The starting design is a nanobody aimed at thioredoxin from Archangium. Its CDR1 lies against the target's Q102, L106 and V111, with a backbone hydrogen bond from V30 to Q102. In CDR2, L53 rests on the target strand M83 to F85, T54 on M83 and D59 on Q122. L103 of CDR3 meets the helical residues E110, V111 and R114, and framework R47 hydrogen bonds to Q121. All structures and effects on binding here come from computation, not experiment.

Target sequence: MATIEIGKDDFKDIVSKEGIVILHWWAVWCGPCHSFSPVFEQASEQYPDIRFGKIDIEKEPELADAFAVRSLPTVMALRDGLMLFERAGELSAAELEELIRQVRALDMNEVRQRVVELRSQQ

Starting nanobody: QVQLVESGGGLVQAGDSLRLSCAASGRILVLLAFGWFRQAPGKERERVASINLTGSSTDYADSVKGRFTISRDNAKRTLYLQMNTLKPEDTAVYYCAAMLGDLSWYWGQGTQVTVSS

Predicted structure:
């Protein structure tokens, strides 16, 4: 599946659904974003069950502010609406593949129980 | 494989401040939670502070609220504990801990904090 352009109107719907979402926050003027883009696009072809979303921070400054995106590229991974990974800077193809492997391997029922219990203990 | 290395401990006077750091190394991508724990002589290990992945949610033991601040720097894979207005009761070995994708806590070796009156 090809990558998805995401904006403020569909962001919440895309990231809150069941399944894995990987986000690439980018801008036209961002040099390293252009180096990462082929890696991201190729992964979208390899993993059609995962949603790969791109967010242009110049088109979506409110989203960038809301998620405190201060450096580009920024990569995020979510599963079933839970944020599991956030890093400023590009990922190599090997790093992105390993990230996907780790997110896929999670038992999300156990994660939800343990994360919720951790927070309720606060 | 994860390794957690604490630093910043030492001997200080009551009322002083210290900042503890914890560096996480290895190829860790999924990280569900971070925390600081402490163990005083003759006591059980207790949670001091914890923080979620994004830094949007923090929790503190009642004994340290208002004096200690947990924070994290994802770019450096580093967790911090700013300890202000230290008391002799804060004397303990302080441990960094991380909960990884297998839902287990992984522990550092600890750093000694001693607060003299």
């Amino acid at each position: 599946m090809a990558t998805i352009e995401i904006g403020k109107d569909d962001f919440k719907d895309i990231v809150s659904k069941e399944g894995i979402v990987i986000l690439h926050w980018w801008a036209v003027w961002c040099g390293p974003c252009h180096s990462f883009s082929p890696v991201f696009e190729q992964a979208s072809e390899q993993y059609p069950d995962i949603r790969f979303g791109k967010i242009d921070i110049e088109k979506e400054p409110e989203l960038a502010d809301a998620f405190a995106v201060r450096s580009l590229p920024t990569v995020m991974a979510l599963r079933d609406g839970l944020m599991l990974f956030e890093r400023a800077g590009e990922l190599s193809a090997a790093e992105l593949e390993e990230l996907i492997r780790q997110v896929r391997a999670l038992d999300m029922n156990e994660v939800r129980q343990r994360v919720v219990e951790l927070r309720s203990q606060q | 494989q994860v390794q957690l290395v604490e630093s910043g401990g030492g001997l200080v006077q009551a009322g002083d401040s210290l900042r503890l750091s914890c560096a996480a190394s290895g190829r860790i991508l999924v990280l569900l939670a971070f925390g600081w724990f402490r163990q005083a002589p003759g006591k059980e290990r207790e949670r001091v502070a914890s923080i979620n992945l994004t830094g949007s949610s923090t929790d503190y033991a009642d004994s340290v609220k208002g004096r200690f601040t947990i924070s994290r720097d994802n770019a450096k894979r580093t967790l911090y504990l700013q300890m202000n207005t230290l008391k002799p009761e804060d004397t303990a070995v302080y441990y960094c801990a991380a909960m990884l994708g297998d839902l287990s806590w992984y522990w550092g070796q600890g750093t000694q904090v001693t607060v003299s009156s």

Numbering is sequential along each chain. Every change is in the nanobody, and each mutant is compared with the parent sequence, the best design so far.

Problem: What does L32K+L103E do?

Solution: The pair is predicted to destabilize the complex, and the mutant cannot be placed reliably. Both leucines touch the target's V111 in the parent, and L103 also meets E110 and R114. Charges probably suit this partly greasy patch poorly, though neither change is tested alone.

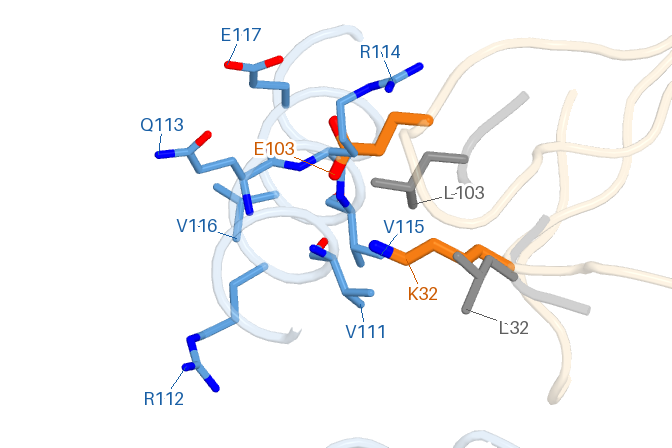
L32K+L103E overlaid on the parent pose near target V111 and R114, with old side chains gray, new ones orange and target residues blue. These views use one predicted model apiece and draw its polar contacts as dashes; the text counts only contacts that most of the models share.

Problem: How does I28V in CDR1 fare?

Solution: It is predicted to stabilize the complex and becomes the parent sequence. I28 has no lasting contact, whereas V28 nestles against the target's E95 and L99 and hydrogen bonds to Q102 through its backbone. The shorter side chain may seat the loop better, outweighing contacts lost from T54 to M83 and from L103 to V111.

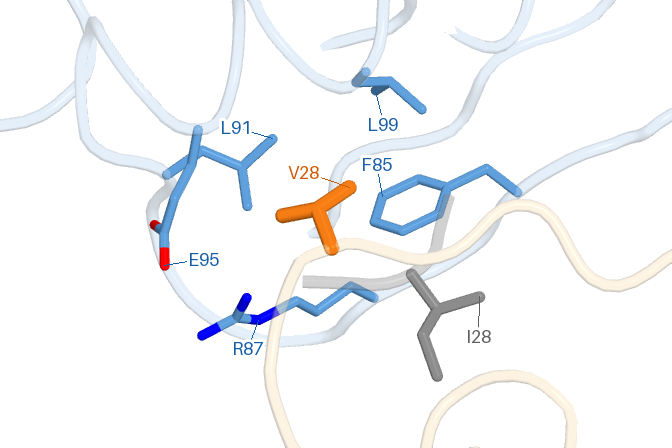
I28V near target E95 and L99, with the old binder overlaid on the new pose.

Problem: What follows from S56D in CDR2?

Solution: Predicted stability is essentially unchanged, so the parent stays. Neither serine nor aspartate holds a steady contact with the target, and the loss of nanobody M99's contact with R114 has little apparent cost.

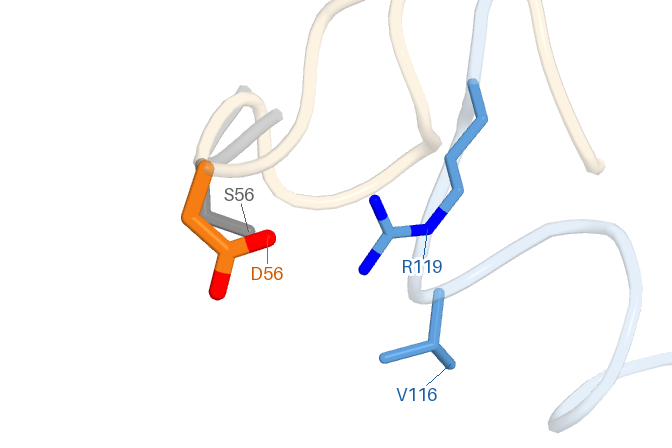
S56D near target V116 and R119.

Problem: What happens with L53R in CDR2?

Solution: This change is predicted to destabilize the complex severely, leaving no trustworthy placement. L53 leans on the target's L84, and a long, charged arginine is probably a poor match for that hydrophobic strand.

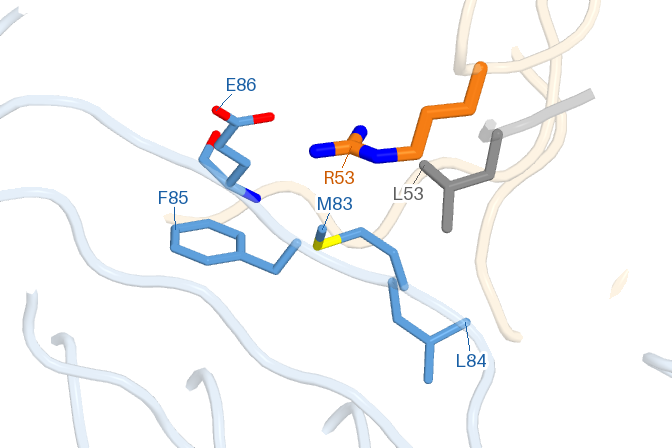
L53R beside target M83 to E86.

Problem: What is the effect of V30H+G101F?

Solution: Strong destabilization is predicted, and the binding position becomes uncertain. In the parent, V30 touches and hydrogen bonds to the target's Q102, while G101 in CDR3 grazes L106. Either new ring could crowd this area, but their effects cannot be separated.

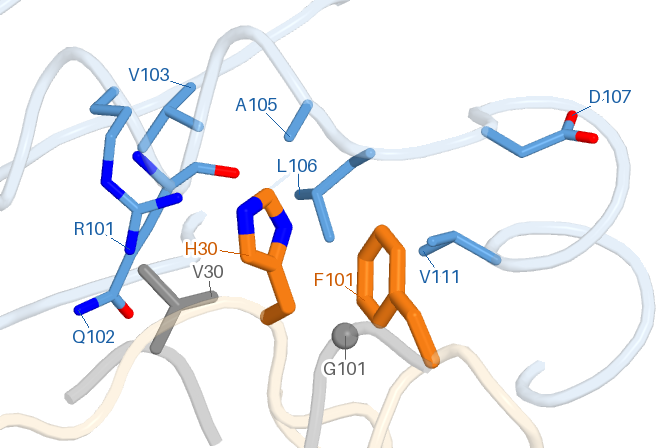
V30H+G101F overlaid on the parent pose near target Q102 and L106.

Problem: How does the complex respond to S50K in CDR2?

Solution: Lysine is predicted to destabilize it greatly, and no dependable pose emerges. S50 just brushes the target's L118. A positive charge is plausibly unwelcome beside that leucine and the nearby R114.

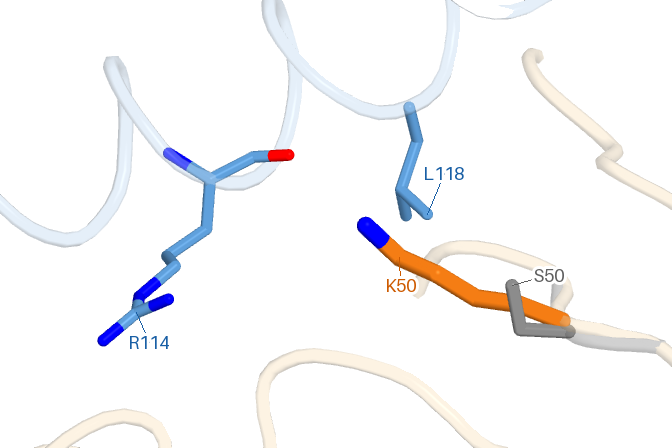
S50K overlaid on the parent pose near target R114 and L118.

Problem: What comes of A33F+G55D?

Solution: Together they are predicted to stabilize the complex, and both are kept. Neither original residue has a steady contact. Now F33 in CDR1 covers the target's V115 and L118, while D55 in CDR2 forms a salt bridge with R119. The nanobody also shifts: V28 loses its contacts with E95, L99 and Q102, and L29 settles onto F85, E98 and L99. The gain could come from either change or both.

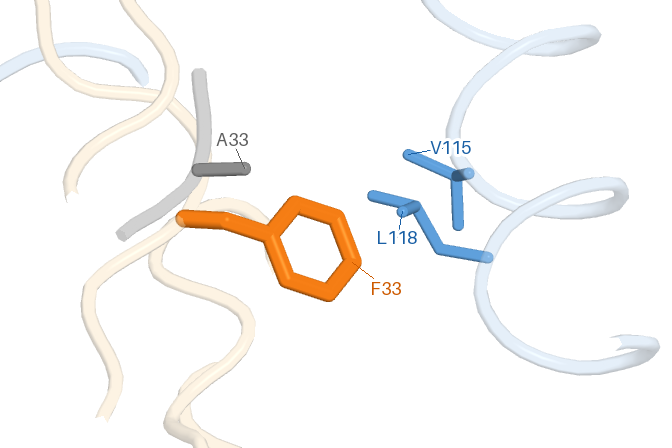
A33F beside target V115 and L118.

Problem: What about L29R+L53G?

Solution: A large destabilization is predicted, with no credible pose. The parent's L29 lies against the target's F85, E98, L99 and Q102, whereas L53 only skims M83. Arginine may bring charge into a partly buried site, and glycine may loosen CDR2, but the pair does not reveal which matters.

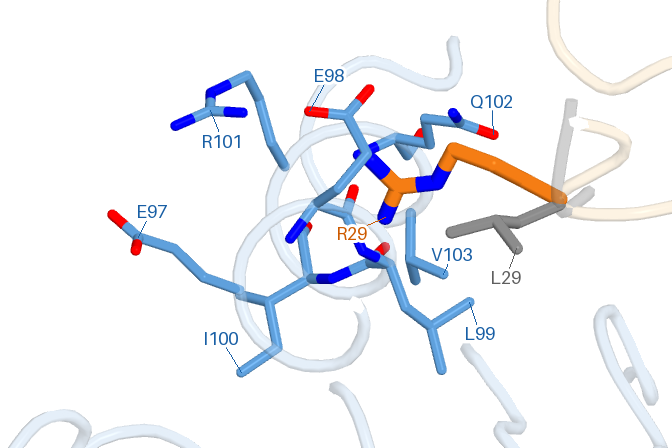
L29R overlaid on the parent pose near target E98, L99 and Q102.

Problem: What does S50I do?

Solution: Isoleucine is predicted to stabilize the complex and joins the parent sequence. S50 has no steady partner in this pose, while I50 reaches the target's L118. Together with the lysine result, this suggests that the site has room for a larger side chain but favors a nonpolar one.

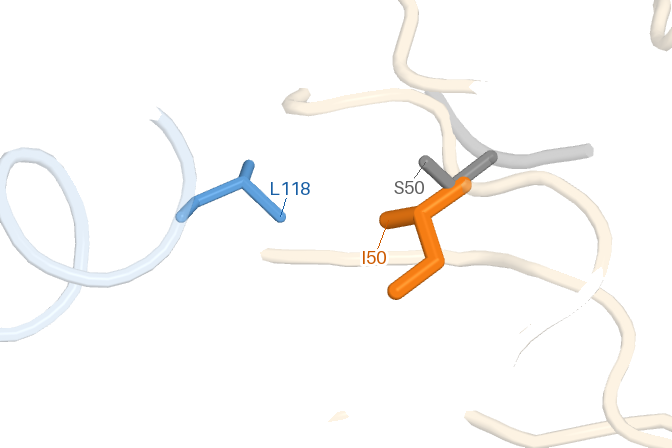
S50I beside target L118.

Problem: How does T54V in CDR2 fare?

Solution: It is predicted to destabilize the complex sharply. Valine keeps threonine's contact with the target's L82, but the backbone hydrogen bond to M83 disappears. CDR1 also rearranges, with V28 taking over E98 and L99 from L29. Since the two side chains are similar in shape, the threonine hydroxyl may help hold the loop in position to pair with the strand.

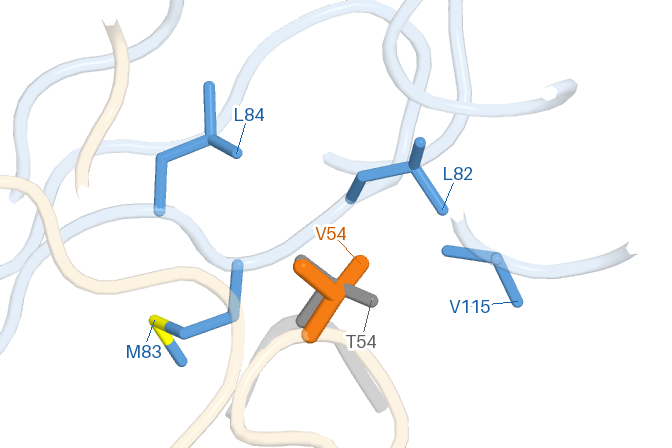
T54V near target L82, M83 and L84.

Problem: What follows from S57L in CDR2?

Solution: The mutant is predicted to destabilize the complex and is dropped. Serine and leucine both make only glancing contact with the target's R119, so the contacts do not explain the loss.

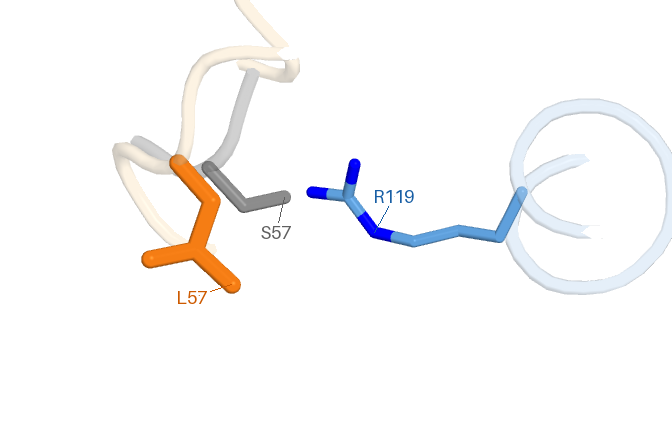
S57L near target R119.

Problem: What is the effect of L31V in CDR1?

Solution: The complex is predicted to be about as stable as before, and L31 stays. Its backbone hydrogen bond with the target's L84 gives way to a faint contact from valine, apparently at little cost.

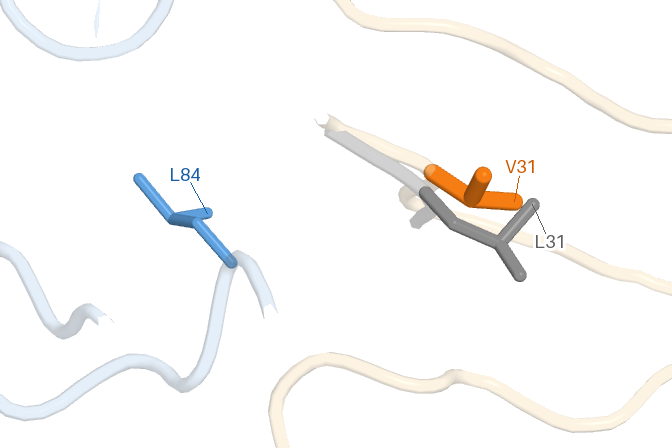
L31V beside target L84.

Problem: What happens with N52L in CDR2?

Solution: Stabilization is predicted, and the change is carried forward. Both residues touch the target's L118, but leucine is likely the better partner for a hydrophobic surface. Elsewhere, L32 gains contact with V111, R47 hydrogen bonds to the backbone of L118, and S57 hydrogen bonds to R119.

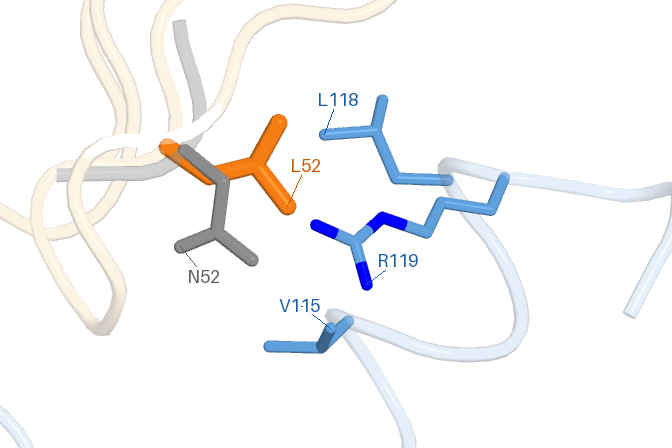
N52L near target V115, L118 and R119.

Problem: How does the complex respond to L29P in CDR1?

Solution: Proline is predicted to destabilize it. P29 retains the target's L99 and Q102 but loses F85 and E98, while L53 gains contact with M83 and F85. The cost may lie in the backbone constraint that proline imposes on the loop.

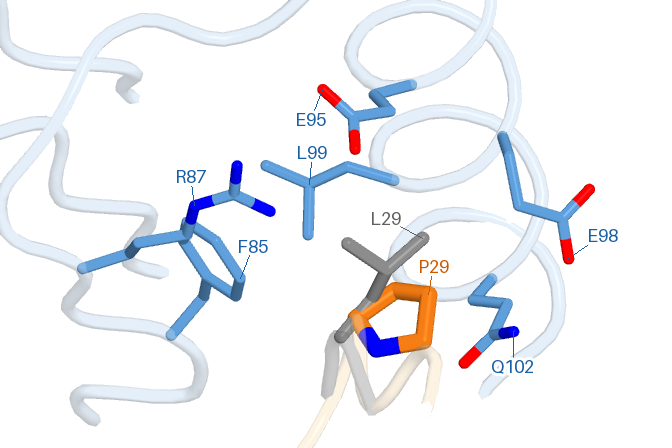
L29P near target F85, E98, L99 and Q102.

Problem: What about V28Q?

Solution: This change is predicted to be neutral and is not kept. V28 only grazes the target's F85 and R87 in this parent, and Q28 only grazes Q102. Small adjustments may balance out: the backbones of R27 and L29 gain hydrogen bonds to Q102, while L29 loses its close packing there.

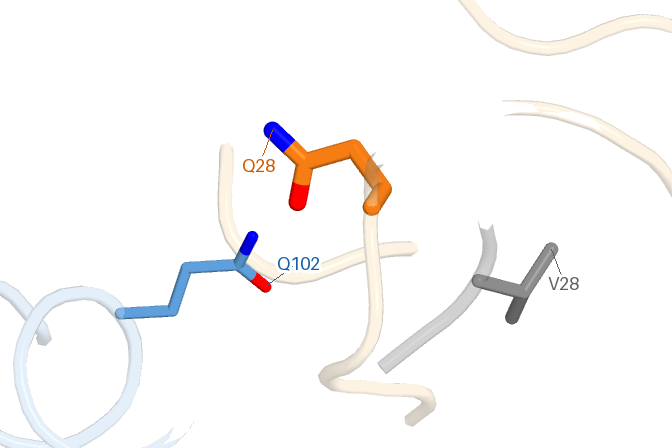
V28Q near target Q102.

Problem: What comes of L29A+L103F?

Solution: The pair is predicted to stabilize the complex and enters the parent sequence. F103 preserves leucine's contacts with the target's L106 and E110 and its backbone hydrogen bond to R114, and adds packing against V111 and R114. A29 gives up most of leucine's contacts, but V28 moves onto F85, E95 and L99. The broader ring, the reseated CDR1 or both may be responsible.

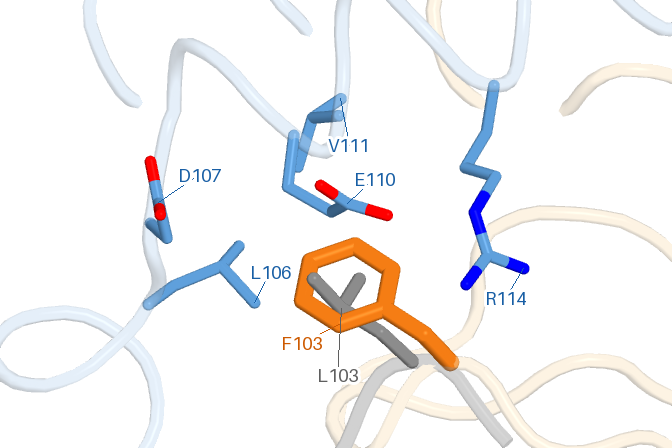
L103F near target L106, E110, V111 and R114.

Problem: What does V30L do?

Solution: Predicted stability barely moves, so V30 remains. Leucine keeps the contacts with the target's Q102 and V103, including the backbone hydrogen bond, and trades L84 for L106. Either aliphatic side chain seems to fit.

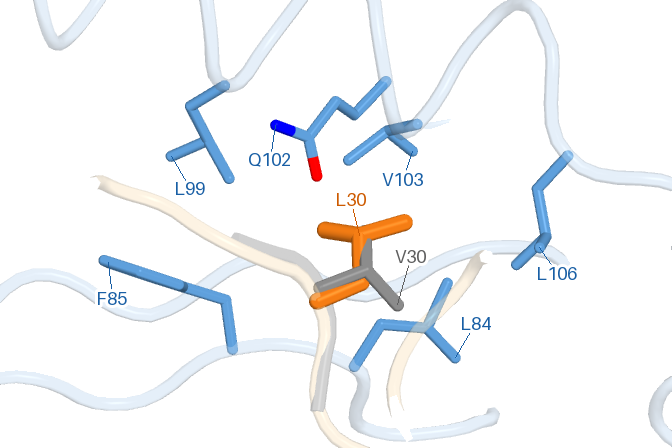
V30L near target L84, Q102, V103 and L106.

Problem: How does R27K in CDR1 fare?

Solution: No appreciable change in stability is predicted, and the parent stands. R27's salt bridge with the target's E98 is lost, and lysine merely brushes R87. That bridge may contribute little, or a new hydrogen bond from R47 to the backbone of Q121 may compensate.

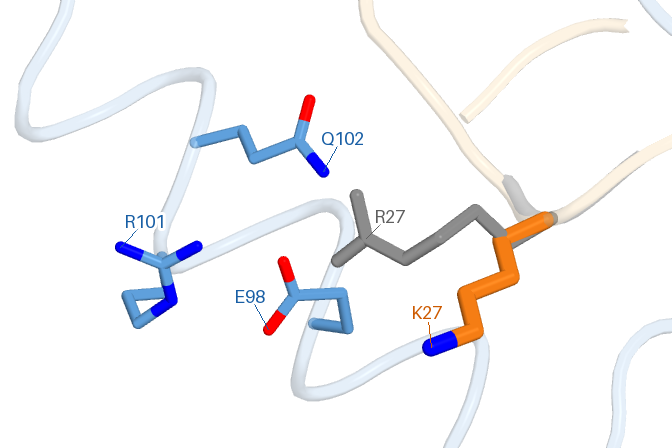
R27K near target E98, R101 and Q102.

The best design overall carries I28V+L29A+A33F+S50I+N52L+G55D+L103F. It is predicted to form a far more stable complex than the starting nanobody, with a confidently modelled interface.

Final nanobody: QVQLVESGGGLVQAGDSLRLSCAASGRVAVLLFFGWFRQAPGKERERVAIILLTDSSTDYADSVKGRFTISRDNAKRTLYLQMNTLKPEDTAVYYCAAMLGDFSWYWGQGTQVTVSS

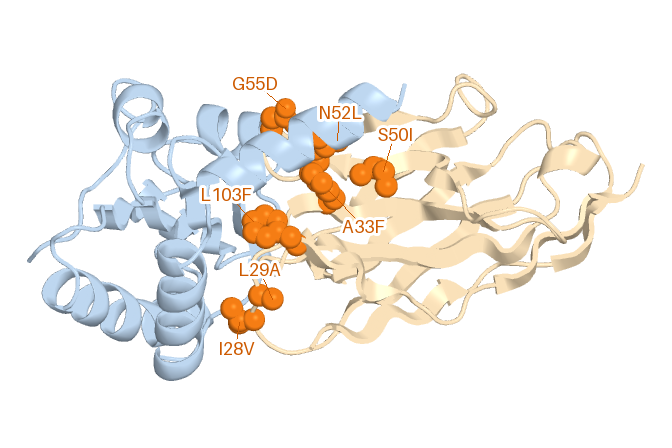
The final complex, with the target pale blue, the nanobody pale orange and side chains that differ from the start as orange spheres.

For this target, the predictions favor hydrophobic cover of the helix bearing V111, V115 and L118. Nanobody F33, I50 and L52 gather around L118, L32 meets V111, and F103 spans L106 to R114. Along the target strand L82 to F85, they favor leucine at 53 and threonine at 54, whose backbone pairs with M83. In CDR1, aliphatic residues at 28 and 30 lie against F85, L99 and V103 and offer backbone hydrogen bonds to Q102. Polar partners suit the edges, where D55 and S57 meet the target's R119.

The predictions disfavor positive charge at nanobody positions 50 and 53, valine at 54, leucine at 57 and proline at 29. Charges at 32 and 103, arginine at 29 with glycine at 53, and rings at 30 and 101 also fare poorly, though only as pairs. Positions 27, 28, 30, 31 and 56 each tolerate at least one alternative with little predicted effect.